# Editing a minibinder against a bacterial uracil-DNA glycosylase-like protein

The starting design is a 63-residue minibinder that lays one strand alongside a strand of its target, a bacterial uracil-DNA glycosylase-like domain-containing protein. All structures and binding changes here are computational predictions, not experimental observations.

Target sequence: MKELFHNISQCTICKAHLPLGPRPVVTAHINSKIIIIGQAPGTKVHESGIPWDDQSGKKLRQWLNVTDEQFYNTQNFAIMPMGFCYPGKAKTGDLPPRPECAPQWHDQLLDKMPKVELIILIGAHAQKYYLKDKAKRTLTETVGDYKGYLPKYFPIPHPSPTNRFWRSKNPWFEELVVSELQKKVKELILKVV

Starting design: MSKSFYKFMKKNAKKAEKTEGHFEIELKDGGFMLMNAPLSKKALKKFKKSKKKLKKFLDELAK

This is the structural model for those sequences.
């Protein structure tokens, strides 16, 4: 694990495409129970270095029903986004994660985490990558069919404030699906003394 | 968030190495983190007090 993290920290594969340089944000523990696979660090995370230290992270922790301490405990959650580095700005929001990153690093990290029981797939990029031909035509359909991917995968929408329109159109997610996500997470995270 | 993360790192961080604007962090329980360090004094000045304390803690741990 230590050598792998050092190798990731030295990665320059995407250097020519990264407006703020290669600056990976990733966490893991050999005993991690849950992997969080988001898209990539946003501007605020890139600047602070703190994983999910933005409004999206606040919403995500609410959906998981965890404290900050439970969330940062790497035995509970490994943070392994589709792109480890801030990809830059598009006209609306951020660019997609670099396509080179997950094929380079994800299998190596997964091999080091044999105790993972649940992989949370946040957004279309993570869902397409891991679910492949089992993903539905739309993110809405994939998230609606979450039971079909259990016990290993739990697809969810991105918790970004810019995705608020999707949540207003799909109130069933926060009303029904989030409680099941919280149940699965509670079963897997370490009991606090 | 930044205050709770700072408390987490003070309690749990074992070692840090600073390379090319990153911290490579080992936790006391055997966990690992890669996280960014601010590259400029201007960026650091914009940080809230808790983020400044976090950076100072990690810089000293990495010595």

In the binder's third strand, Phe32 and Leu34 form backbone hydrogen bonds with target Ala28 and Val26, and both side chains rest on target Phe5. From the second strand, binder Glu24 hydrogen-bonds to target His6 and Ser9. The binder's first helix sets its own Phe5 and Phe8 against target Tyr72, while its third helix reaches target Ser48, Ile50 and Asp53. Each mutant is built from and compared with the template, the best design so far.

Mutant 1. E26T+M35K+F47L underperforms badly in silico. No reliable pose emerges, so only the old contacts offer clues. Binder Glu26 has a salt bridge to target Lys2 that threonine cannot make, and lysine in place of binder Met35 could bring an unpaired charge against target Gly49. Binder Phe47 lies on target Glu47 and Ser48, and the three effects cannot be separated.

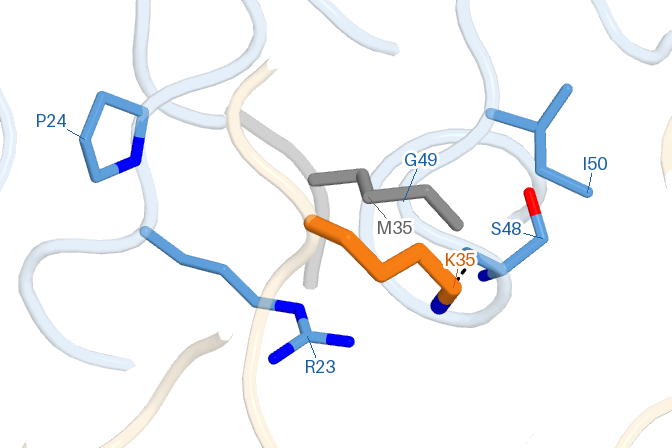
M35K near target Arg23, Pro24 and Gly49, with the old side chain gray, the new one orange and target residues blue. Dashes in these pictures mark polar contacts in a single prediction; the discussion ignores those that don't recur across predictions.

Mutant 2. N36P+K48E+K51E is predicted to bind more tightly and becomes the template. Binder Pro36 gives up asparagine's hydrogen bond to the target His46 backbone and nestles against target Arg23, Val25 and Gly49. Next door, binder Met35 gains a backbone hydrogen bond with target Pro24, suggesting that the rigid proline shapes the strand for longer pairing. Binder position 51 loses its salt bridge to target Asp53, and position 48 has no lasting contact before or after.

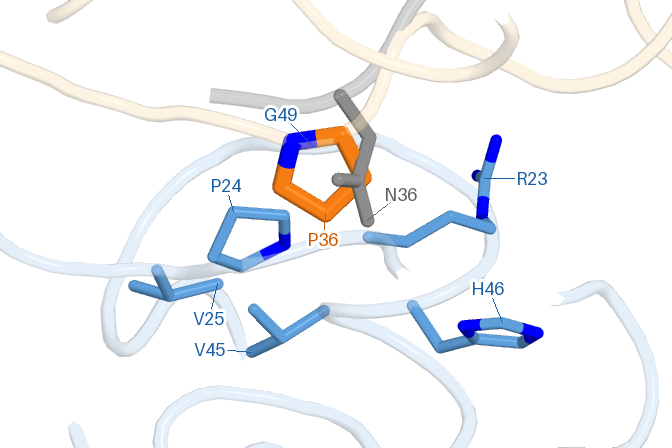
N36P beside target Arg23, Val25, His46 and Gly49.

Mutant 3. For F5N+E24K+E51Y, the predicted effect is strongly negative. Binder Asn5 touches target Ser48 and Ile50 but loses the ring's contacts with target Pro51 and Tyr72. Binder Ser4 also lets go of target Asp68, so the first helix probably loosens. Binder Lys24 still hydrogen-bonds to target His6, with its charge reversed, and the new reach of binder Tyr51 to target Ala16 and Pro19 does not compensate.

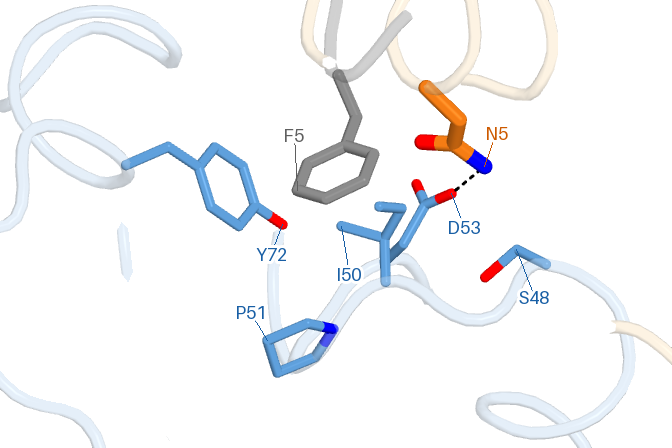
F5N with target Ser48, Ile50, Pro51 and Tyr72.

Mutant 4. F8G+P36D is computed to be highly unfavorable. The binder cannot be placed with confidence. Glycine removes the ring that covers target Tyr72 and Asn73, and it tends to destabilize helices. Aspartate puts a charge where proline meets target Val25 and Gly49. Either edit could account for the loss.

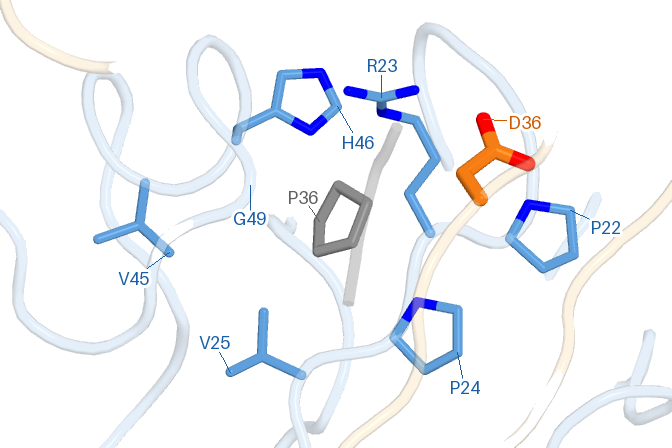
P36D laid onto the template's pose, near target Arg23, Val25 and Gly49.

Mutant 5. L34E+P38E is predicted to bind much more weakly. Binder Leu34 sits in a largely nonpolar pocket of target Phe5, Ile8, Ser9, Pro24 and Val26. Glutamate keeps the backbone pairing but loses target Ile8, and burying its charge is probably costly. Binder Glu38 exchanges proline's contact with target Ser48 for a backbone hydrogen bond to target Arg23, while binder Gly21 loses its own bond to that arginine.

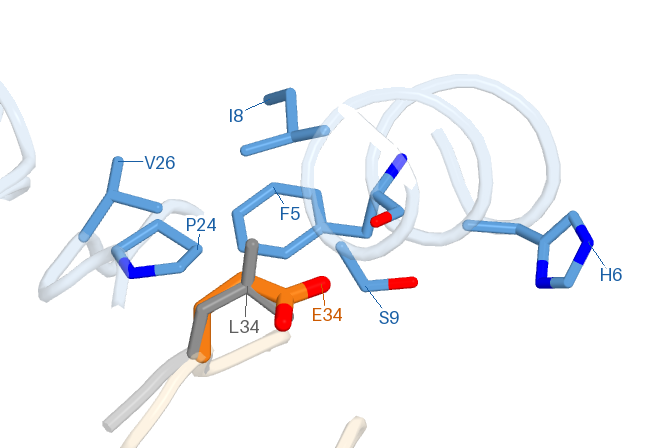
L34E among target Phe5, Ile8, Pro24 and Val26.

Mutant 6. K15R+E24D+E26M makes little difference in silico, and the template stays. Binder Arg15 remains a positive charge near target Lys2, and the shorter binder Asp24 only grazes target Phe5 and His6. Binder Met26 leans on target Lys2 in place of the salt bridge. Neither that bridge nor the hydrogen bond to target His6 appears essential.

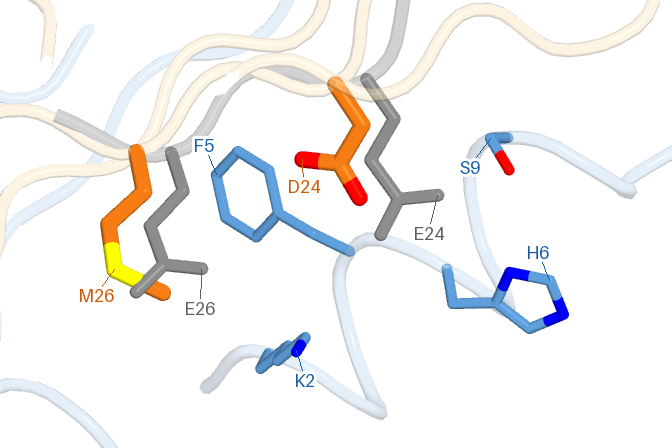
E24D+E26M facing target Lys2, Phe5, His6 and Ser9.

Mutant 7. The pair S4D+F32I underperforms in silico. Binder Ser4 hydrogen-bonds to target Asp68, whereas aspartate brings two negative charges together, a plausible source of repulsion. Binder Ile32 keeps phenylalanine's partners, target Met1, Lys2, Phe5 and Ala28, although its branched shape may fit them less well.

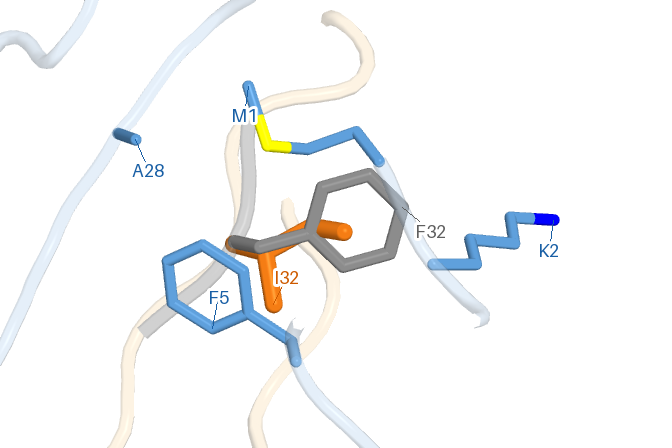
F32I against target Met1, Lys2, Phe5 and Ala28.

Mutant 8. F32Y+F47L outperforms the template in silico, and both edits are carried forward. Binder Tyr32 meets the same target residues as phenylalanine, and binder Leu47 only brushes target Glu47 and Ser48, where the old ring is already marginal. These local contacts do not explain the gain. Farther away, binder Met1 adds contact with target Phe71 and a backbone hydrogen bond to target Tyr72.

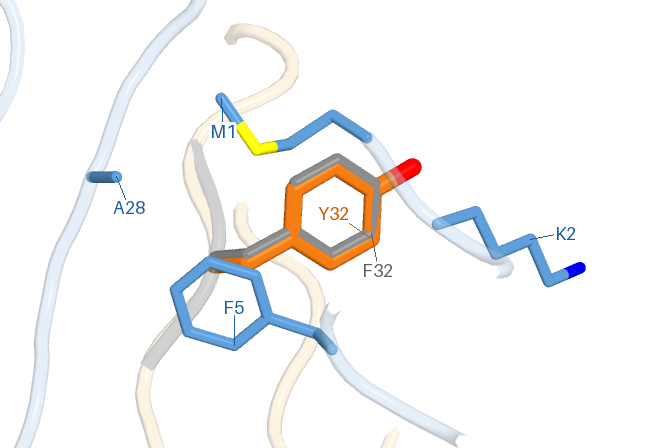
F32Y beside target Met1, Lys2, Phe5 and Ala28.

Mutant 9. The predicted effect of E24Q+K55R is negative. Binder Gln24 rests on target Phe5 without glutamate's hydrogen bonds to target His6 and Ser9, and binder Arg55 drops lysine's bond to the target Ser48 backbone. Since aspartate is tolerated in mutant 6, negative charge at binder position 24 may matter more than its exact hydrogen bonds.

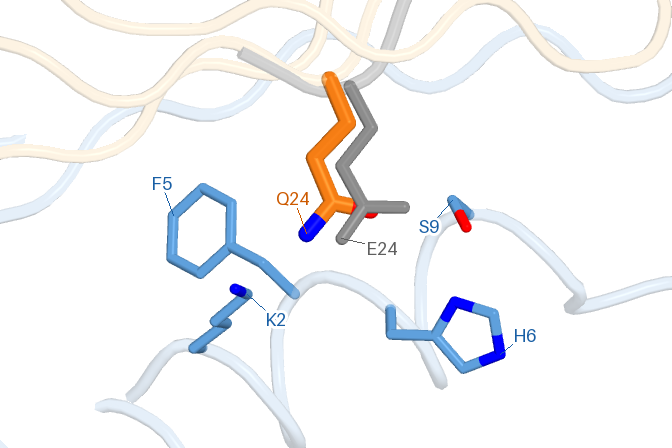
E24Q near target Lys2, Phe5, His6 and Ser9.

Mutant 10. T19V+Y32L is computed to be about neutral and is not kept. Binder Leu32 preserves the packing against target Met1, Lys2 and Phe5 and the backbone pairing with target Ala28, so an aromatic ring seems optional here. Binder Val19, like threonine, stays at the fringe near target Gln10.

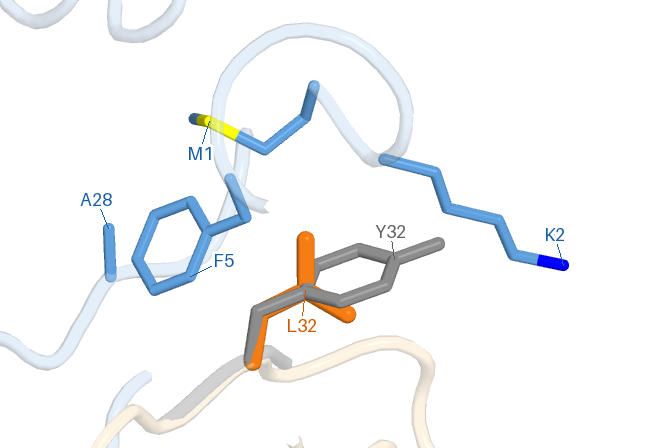
Y32L with target Met1, Lys2, Phe5 and Ala28.

Mutant 11. With F5L+L34Y+L54I, the design is predicted to bind far more weakly. There is no dependable pose to inspect. Tyrosine may be too bulky for the pocket between target Phe5, Ile8 and Val26, and binder Leu5 may cover target Pro51 and Tyr72 less well than a ring. Binder Ile54 also changes the shape offered to target Ile50. Staying broadly hydrophobic is apparently not enough.

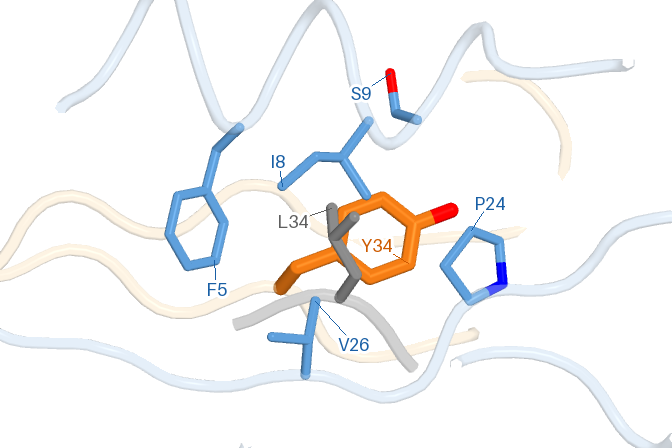
L34Y with target Phe5, Ile8, Ser9, Pro24 and Val26.

Mutant 12. T19V+E20N is computed to be unfavorable. Binder Val19 skims target Ser9 and Gln10, and binder position 20 has no persistent partner in either form. Binder Leu39 loses touch with target Leu20, but the contacts give no clear cause. The tolerance of T19V in mutant 10 points tentatively to E20N.

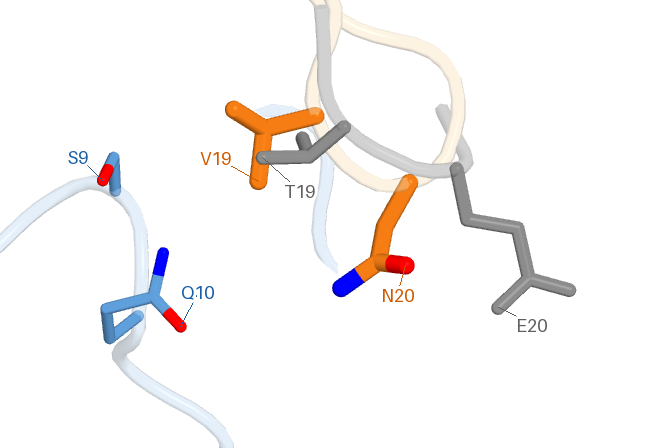
T19V+E20N near target Ser9 and Gln10.

Mutant 13. Y32L+S50Y+K55Y leaves predicted binding about level, so the template is retained. Binder Leu32 again keeps tyrosine's contacts, and binder Tyr50, like serine, does not engage the target. Binder Tyr55 preserves the hydrogen bond to the target Ser48 backbone and adds packing there, without evident benefit.

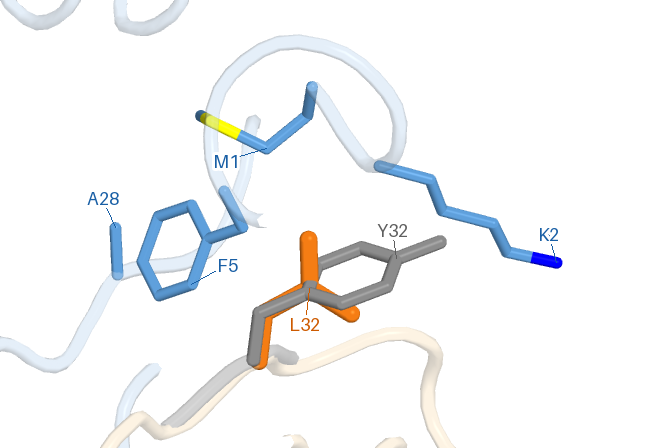
Y32L next to target Met1, Lys2, Phe5 and Ala28.

Mutant 14. T19V+E24I+M33Y has a negative predicted effect. Binder Tyr33 keeps methionine's contact with target Thr27, extends to target Pro51 and Thr74, and hydrogen-bonds to the target Tyr72 backbone. Binder Ile24 lies against target Phe5, His6 and Ser9 with neither charge nor hydrogen bonds, while binder Val19 remains peripheral. Losing the acid may outweigh the added contacts, though the tyrosine could carry its own cost.

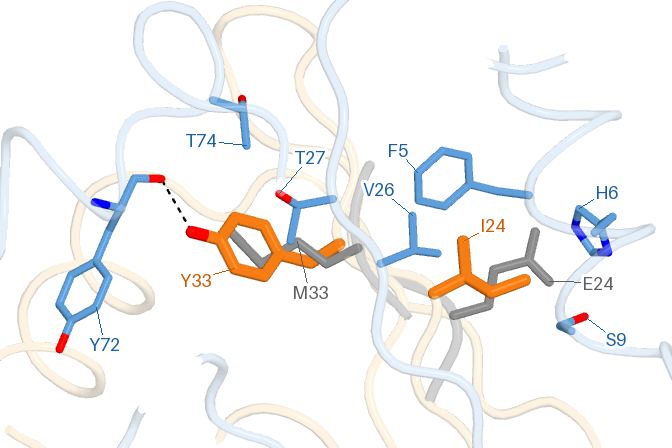
E24I+M33Y with target His6, Ser9, Thr27, Tyr72 and Thr74.

Mutant 15. P36N+E51K underperforms by a wide margin in silico. Restoring these starting residues recovers the hydrogen bond to the target His46 backbone and the salt bridge to target Asp53. However, binder position 36 loses target Val25, and binder Met35 loses its backbone bond with target Pro24. This mirrors mutant 2 and suggests that strand pairing outweighs the recovered contacts, although both positions change together each time.

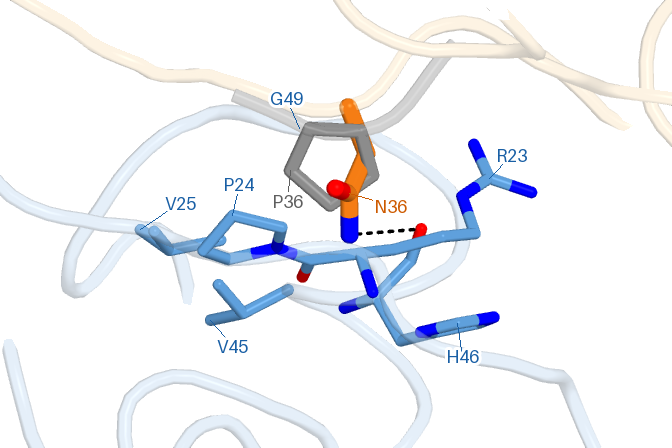
P36N beside target Arg23, Pro24, Val25 and His46.

Mutant 16. S2A+T19V+Y32L roughly matches the template in silico and is not adopted. Binder Ala2, like serine, scarcely reaches target Ile50 and Asp53, and binder Val19 just grazes target Ser9. Binder Leu32 once more covers target Met1, Lys2 and Phe5, consistent with a site that accepts more than one shape.

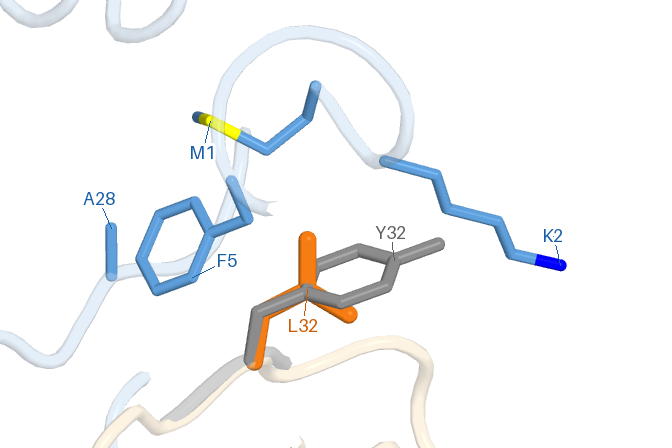
Y32L against target Met1, Lys2, Phe5 and Ala28.

The best design overall is mutant 8, which carries F32Y+N36P+F47L+K48E+K51E and is predicted to bind more tightly than the start, with a confidently modelled interface.

Final design: MSKSFYKFMKKNAKKAEKTEGHFEIELKDGGYMLMPAPLSKKALKKLEKSEKKLKKFLDELAK

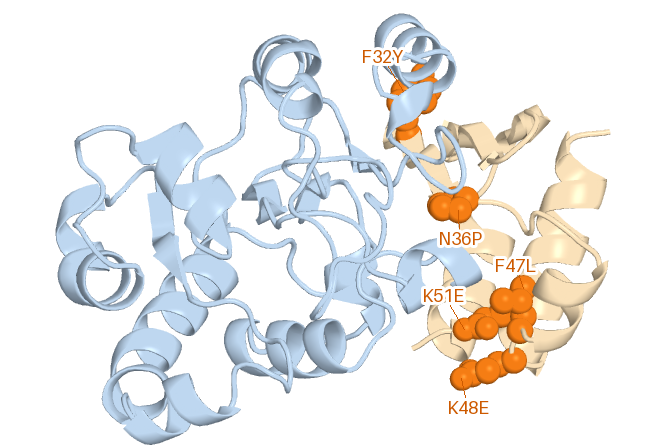
The whole final complex, with the target pale blue, the binder pale orange and side chains that differ from the start as orange spheres.

For this target, the predictions favor a binder strand paired with the backbone of target Pro24, Val26 and Ala28. Along that binder strand, they favor tyrosine or leucine at 32, leucine in the nonpolar pocket at 34, and proline at 36, accompanied by Glu51 in the third helix. Around it, they favor binder Phe5 and Phe8 against target Tyr72, a neutral hydrogen-bond donor at binder position 4 facing target Asp68, and an acidic residue at binder position 24 near target His6.

Because every mutant combines edits, these preferences are inferences. The predictions argue against charge or extra bulk at binder position 34, shrinking the first helix's phenylalanines, and placing an acid beside target Asp68. They also give no reason to trade strand pairing for an additional salt bridge.